The target is eL31, a protein of the large ribosomal subunit, here from Euryarchaeota. Its binding site combines exposed strands with an adjoining helical surface, and the design facing it is an 89-residue minibinder. All structures and effects on binding here come from prediction, with nothing measured in a lab.

Target sequence: MVEEENIYIIPLRKTVLKIPKWERSKAAMKEIRRFIARHNHTEEDKVFLSRSINQKIWEKGAERPPSAIRVRTIRSEDGEVDAELVAD

Starting binder: SEIERERLENNIKNYNFMKEVVEMALKGDKGAKARLDKMNPKTESQQHQKEYLRDVLEDYPDDPEFLELVKEAIQEMVDMNKQRLAQLQ

Co-folded model of the target and the binder:
Amino acid sequence: MVEEENIYIIPLRKTVLKIPKWERSKAAMKEIRRFIARHNHTEEDKVFLSRSINQKIWEKGAERPPSAIRVRTIRSEDGEVDAELVAD
Amino acid sequence: SEIERERLENNIKNYNFMKEVVEMALKGDKGAKARLDKMNPKTESQQHQKEYLRDVLEDYPDDPEFLELVKEAIQEMVDMNKQRLAQLQ
Repeated sequence: MVEEENIYIIPLRKTVLKIPKWERSKAAMKEIRRFIARHNHTEEDKVFLSRSINQKIWEKGAERPPSAIRVRTIRSEDGEVDAELVAD
Repeated sequence: SEIERERLENNIKNYNFMKEVVEMALKGDKGAKARLDKMNPKTESQQHQKEYLRDVLEDYPDDPEFLELVKEAIQEMVDMNKQRLAQLQ
């Protein structure tokens, strides 16, 4: 089976600035899933975000997600995508 | 194998092409998108990366901090493919 690995820098700032402060980390998580689905031509329910991504987005609470996040994706031929955080 | 070597070499070529495009954007060269359109992807994954970079150039053309992050990610992909290529011996 051939799996394709990619690294993405996902911009979050513009998306979260439109959102009330206390909802920003939740909105960031939604944008990450949407972004990965879009750029892997797959459905959002086939995108599996690792615990490390969630921990990074929420580490400073609900109001202060990072402005961008670096992730590694592995896409299967059936359209499933696993994503994990890439540490800087 | 020769097939895997060719795949890795082609990946490196395409990622280096993408890095050049981002460097053009960082210099303010407005031809960056036109240069990207010349990229000739040979795999579905490479086509998806071309589309991603096109979106980056459309949405963040004047954001050097973000463009530098994108360039760094591309360089990591170059390095990963070079490392795998070296291991085929």

The binder's helix 3 runs past target Asn6 and Tyr8 and the patch from Phe35 to His41. Its helix 4 lies along target Glu5, Ile7, Ile9 and Arg70. Each step mutates the template, meaning the best design so far.

Problem: Is Y52H+F66L predicted to bind worse than the template?

Solution: Yes, it is predicted to be worse. In helix 3, His52 keeps the tyrosine's hydrogen bond to the target's Ile9 backbone but loses target His39. In helix 4, Leu66 retains target Pro11 and lets go of Ile9. Both side chains shrink, so poorer coverage may be the cause, though their shares cannot be separated.

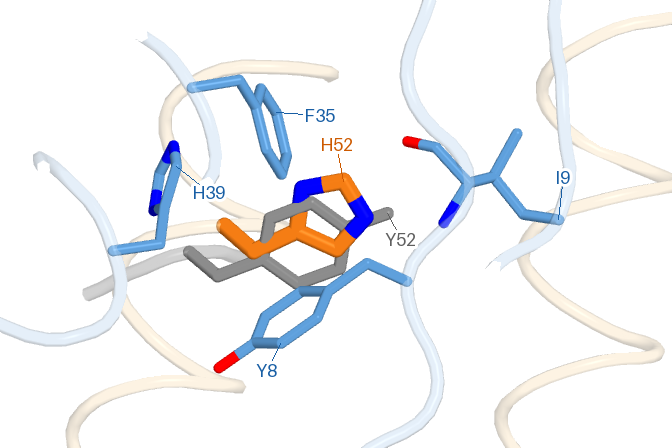
Y52H beside target Tyr8, Ile9, Phe35 and His39, with the old side chain gray, the new one orange and the target's residues blue. The close-ups each come from a single predicted structure, whose polar contacts are dashed; the text goes by what most predictions agree on, which may be fewer bonds.

Problem: Can H48M out-bind the template in the prediction?

Solution: Yes, it can, and it becomes the new template. Like the histidine, Met48 in helix 3 rests against target Asn40 and His41, but it also reaches target Arg75. A flexible, unbranched side chain probably follows this surface better than a rigid ring.

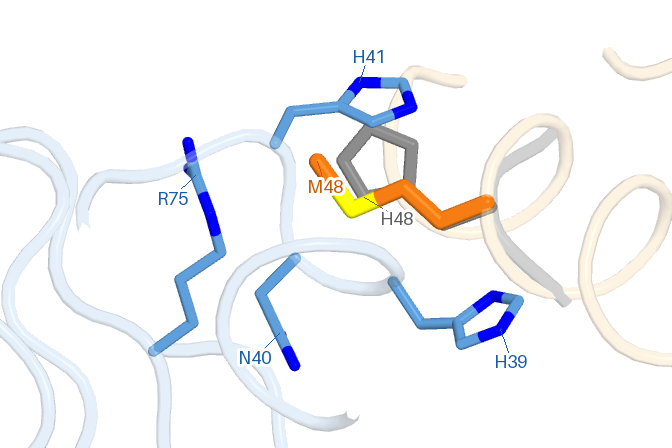
H48M with target His39, Asn40, His41 and Arg75.

Problem: Is predicted binding preserved, improved or reduced following E51R?

Solution: Sharply reduced. The binder's Glu51, in helix 3, hydrogen-bonds to target His41. Arginine gives up that bond and puts a positive charge close to target Arg38, so repulsion is a likely contributor.

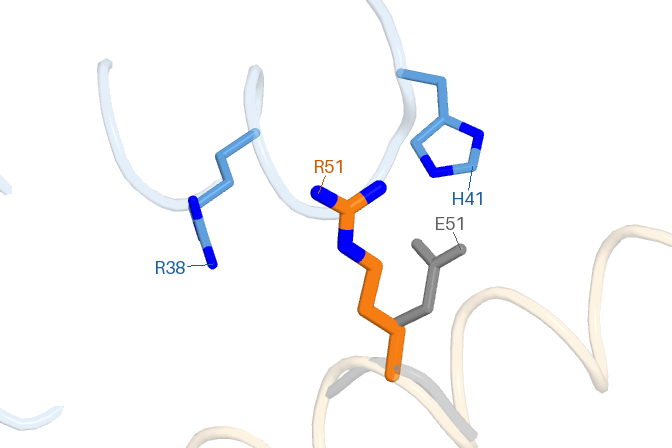
E51R with target Arg38 and His41.

Problem: Is A73E+E76D expected to bind worse than the template?

Solution: Yes, far worse in the model. Both new helix 4 residues form salt bridges with target Arg70, as Glu76 already did, but both positions lose target Ile7. The binder's Leu69 also leaves target Ile9. Extra charge seems a poor trade for covering these hydrophobic side chains.

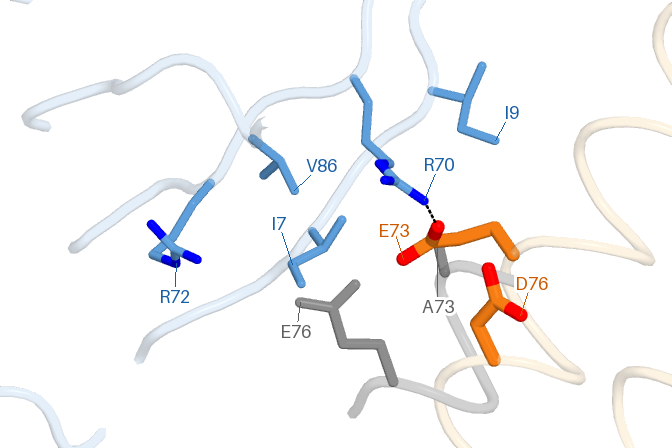
A73E+E76D with target Ile7, Ile9 and Arg70.

Problem: Can M48I out-bind the template, as modelled?

Solution: No, it falls far short. Methionine lies against target Asn40, His41 and Arg75, whereas isoleucine only grazes the Tyr8 and His39 to His41 region. Both are hydrophobic, which suggests that reach and shape matter here: isoleucine is shorter and branches next to the backbone.

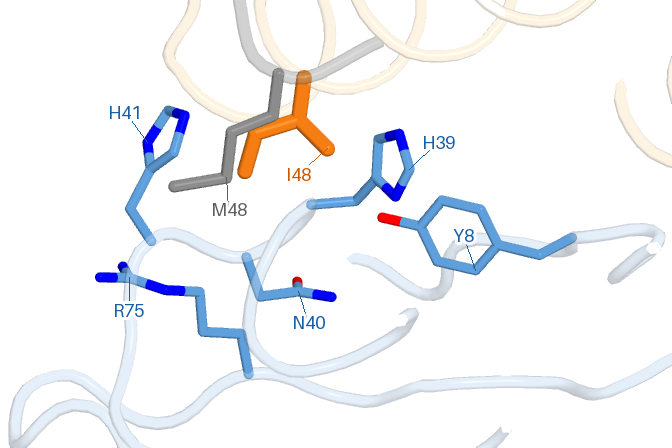
M48I with target Tyr8, His39, Asn40, His41 and Arg75.

Problem: Is computed binding preserved, improved or reduced following E76L+M77N?

Solution: Improved, and the pair joins Met48 in the template. In helix 4, Leu76 replaces a salt bridge to target Arg70 with nonpolar contact. Where methionine simply leaned on target Asn6 and Ile7, Asn77 hydrogen-bonds to Asn6 and the Ile7 backbone. An amide suits a strand's exposed polar groups, but either mutation could be behind the gain.

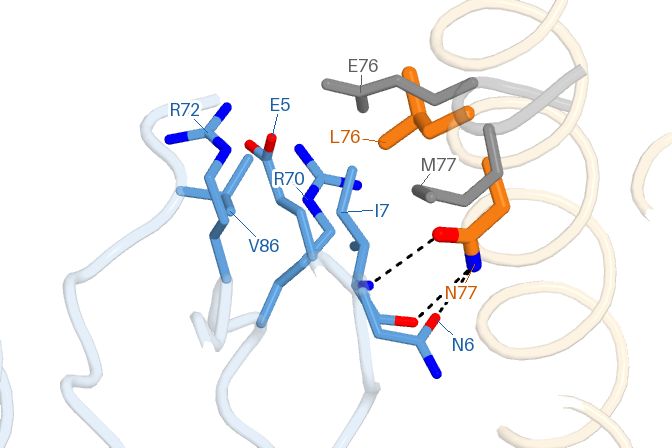
E76L+M77N with target Asn6, Ile7 and Arg70.

Problem: Is S45A predicted to bind worse than the template?

Solution: No, the two are about equivalent in the prediction, and the template stays. Serine and alanine both sit against target Glu4 from helix 3, so the hydroxyl appears to add little.

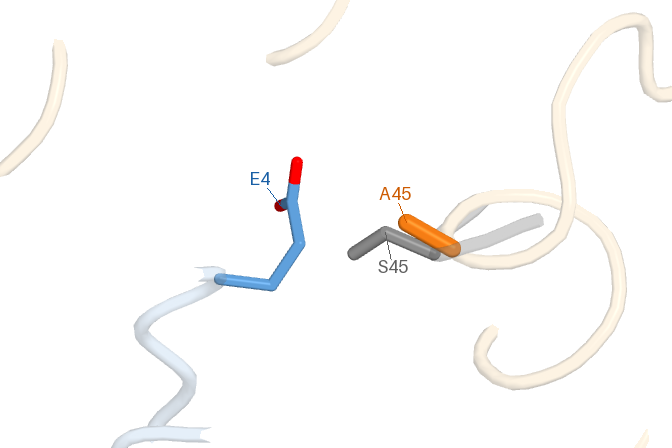
S45A with target Glu4.

Problem: Can M80P+R84L out-bind the template in the model?

Solution: No, it falls well short. Met80 covers target Glu5 and Arg84 forms a salt bridge with it, while neither replacement holds a lasting contact. Proline lacks a backbone amide hydrogen and may also distort helix 4.

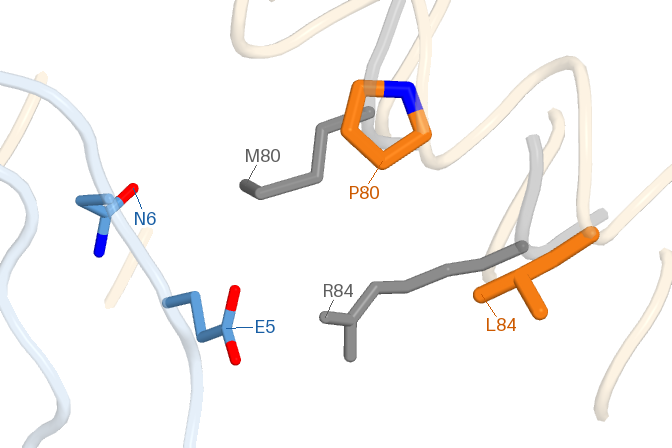
M80P+R84L with target Glu5 and Asn6.

Problem: Is predicted binding preserved, improved or reduced following Q49R+E51L?

Solution: Preserved, so the template is unchanged. In helix 3, Gln49 only brushes target Asn6, while Arg49 pairs with target Glu4. Leu51 trades the hydrogen bond to target His41 for contact with Arg38 and His39, and the binder's Asn77 loses its bond to target Asn6. Gains and losses may cancel. Unlike arginine, leucine at 51 brings no charge for target Arg38 to repel.

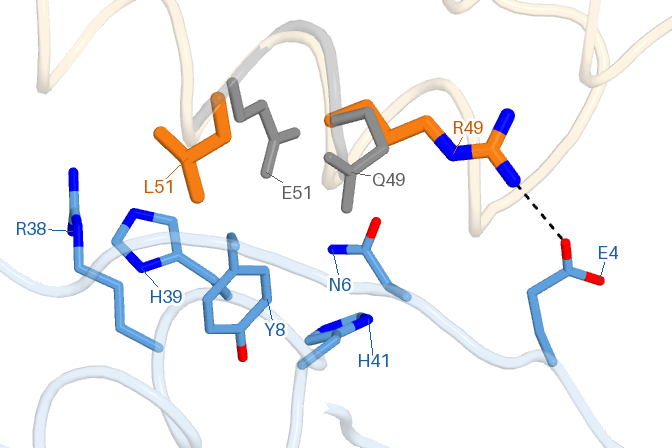
Q49R+E51L with target Glu4, Asn6, Arg38, His39 and His41.

Problem: Is R84F expected to bind worse than the template?

Solution: No, it is computed to be roughly equivalent and is not adopted. The salt bridge to target Glu5 disappears, and phenylalanine hardly reaches that residue. The bridge looks dispensable, which makes proline the likelier culprit in M80P+R84L.

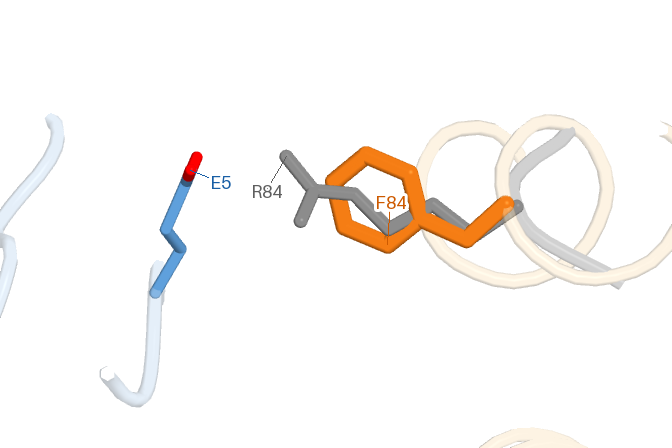
R84F with target Glu5.

Problem: Can S45A+Q49M out-bind the template in the prediction?

Solution: Yes, it can, and both mutations enter the template. Met49 settles against target Asn6 and Tyr8, where glutamine made only glancing contact. The binder's Ala45 gains backbone hydrogen bonds to target Glu4 and Asn6, and its Met48 shifts from target His41 toward Glu4 and His39. Since S45A alone was neutral, Met49 probably drives the gain, perhaps with help from the smaller neighbour.

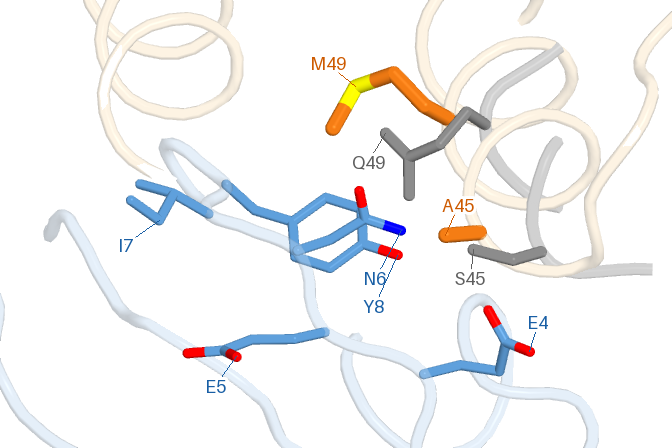
S45A+Q49M with target Glu4, Asn6 and Tyr8.

Problem: Is modelled binding preserved, improved or reduced following L76Y?

Solution: Preserved, and leucine stays. Tyrosine keeps the leucine's contacts with target Ile7 and Arg70, extends to Val86 and hydrogen-bonds to Arg70. There is evidently room for a ring, but the added contacts bring no clear benefit.

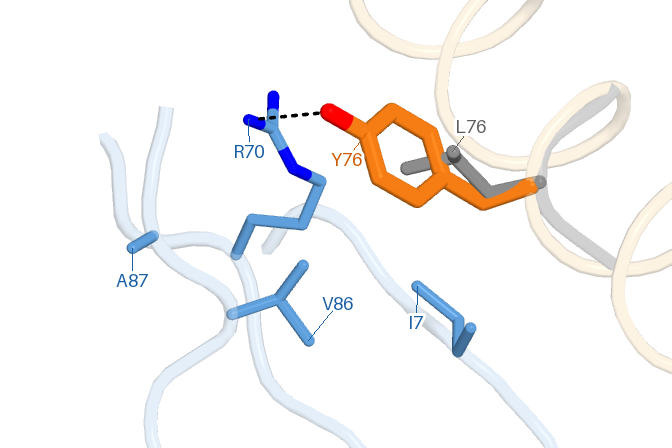
L76Y with target Ile7, Arg70 and Val86.

Problem: Is R7E+M80L predicted to bind worse than the template?

Solution: No, it is predicted to be about level, so the template holds. In helix 1, the binder's Arg7 forms a salt bridge with target Glu4, whereas Glu7 hydrogen-bonds to the target's Met1 backbone. Leu80 covers target Glu5 much as methionine does, suggesting that either helix-friendly nonpolar residue serves.

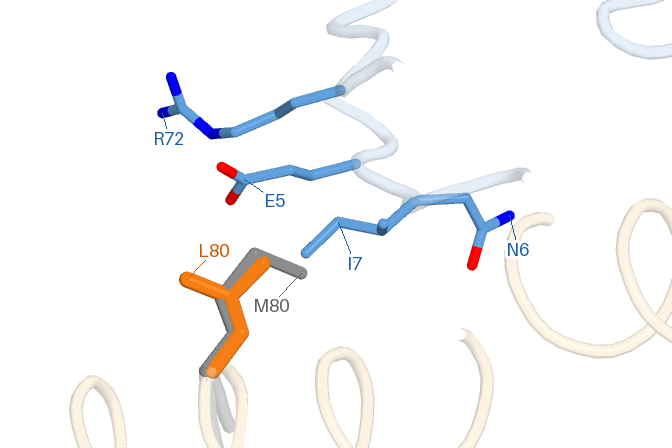
M80L with target Glu5, Asn6, Ile7 and Arg72.

Problem: Can Y52N+R84I out-bind the template, as computed?

Solution: No, it ties and is set aside. Asn52 still meets target Tyr8 and His39 but loses Phe35 and the bond to the Ile9 backbone. Ile84 leaves the target, giving up the bridge to Glu5 but also removing a positive charge near Arg72. The contacts do not explain why so much loss is tolerated, and the tie cautions against blaming Y52H+F66L on a smaller residue 52.

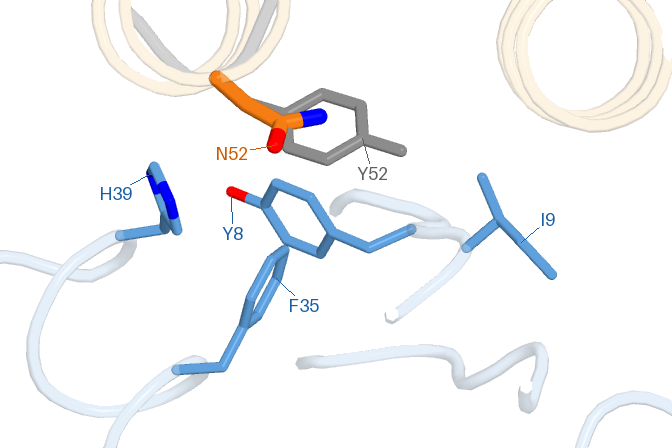
Y52N with target Tyr8, Ile9, Phe35 and His39.

Problem: Is predicted binding preserved, improved or reduced following M49A+D55L?

Solution: Greatly reduced. Ala49 cannot reach target Asn6 and Tyr8 as methionine does, and the binder's Ala45 loses its backbone hydrogen bonds. Further along helix 3, Leu55 replaces the aspartate's salt bridge to target Arg38 with only faint contact. Either loss, or both, could account for the drop.

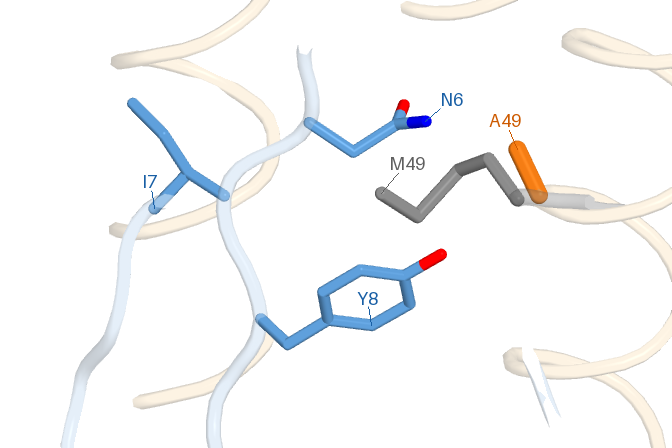
M49A with target Asn6, Ile7 and Tyr8.

Problem: Is A45V+L69M expected to bind worse than the template?

Solution: Yes, it is modelled as worse. Val45 still touches target Glu4 but lacks alanine's backbone hydrogen bonds to Glu4 and Asn6. In helix 4, Met69 keeps the leucine's contact with target Ile9 and adds Ala68. Branched valine may hold helix 3 away from the strand, though it is not tested alone.

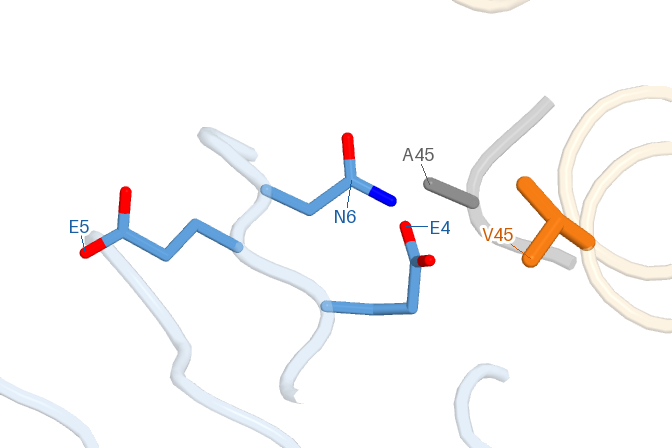
A45V with target Glu4, Glu5 and Asn6.

Problem: Can Y52K+L76I out-bind the template in the model?

Solution: No, it falls far short. The prediction cannot place this binder reliably, so no new contacts can be read. Lysine would bring charge to the tyrosine's spot beside target Tyr8 and Phe35, and isoleucine might fit less well than leucine against target Ile7 and Arg70, but both ideas are guesses.

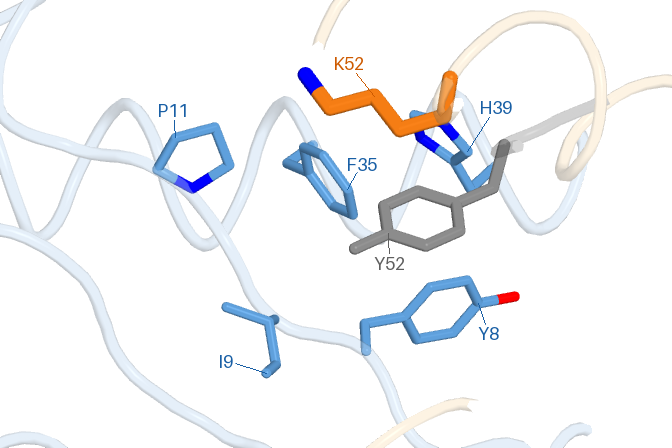
Y52K with target Tyr8, Ile9, Phe35 and His39.

Problem: Is computed binding preserved, improved or reduced following D59E+L76F?

Solution: Preserved, leaving the template as it is. At the end of helix 3, residue 59 hydrogen-bonds to target Lys14 through the backbone, which may be why a longer side chain changes little. Phe76 keeps target Ile7 and Arg70 and adds Val86, like tyrosine, again without clear gain.

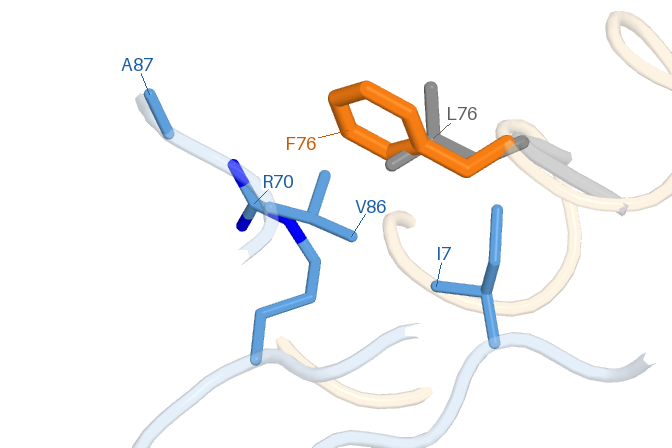
L76F with target Ile7, Arg70 and Val86.

The best design overall carries S45A+H48M+Q49M+E76L+M77N. It is predicted to bind far better than the starting binder, and its interface is modelled with confidence.

Final binder: SEIERERLENNIKNYNFMKEVVEMALKGDKGAKARLDKMNPKTEAQQMMKEYLRDVLEDYPDDPEFLELVKEAIQLNVDMNKQRLAQLQ

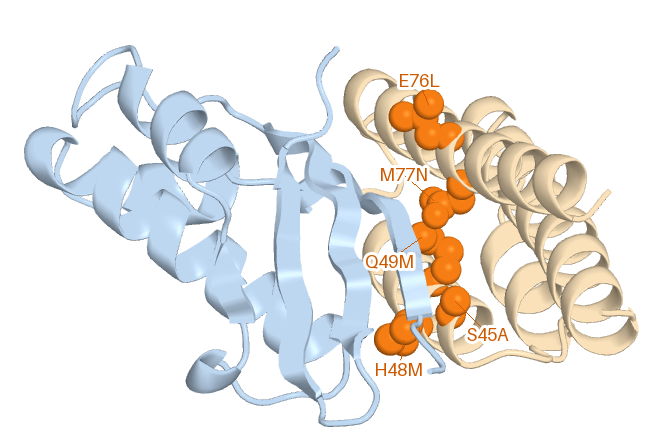
The final complex, with the target pale blue, the binder pale orange and the side chains that differ from the start as orange spheres.

So what does eL31 want from a binder? On helix 3, the predictions favor a small residue at 45, close to target Glu4 and Asn6, and flexible methionines at 48 and 49 to cover target His39, Asn40, Asn6 and Tyr8. The best design also keeps Glu51 and Asp55 opposite target His41 and Arg38, and Tyr52 against target Tyr8 and Phe35, although Leu51 and Asn52 are each tolerated alongside another mutation.

On helix 4, they favor nonpolar residues at 66, 69, 70 and 73 over target Ile9, and leucine or an aromatic ring at 76 against target Ile7 and Arg70, combined with Asn77 bonding to the strand's backbone. Methionine or leucine suits 80, while the salt bridge from 84 appears optional.

The clearest things to avoid are isoleucine at 48 and arginine at 51, beside target Arg38. Evidence from paired mutations also argues against valine at 45, lysine at 52, an acid at 73, proline at 80, and stripping away the contacts of 49 and 55 together.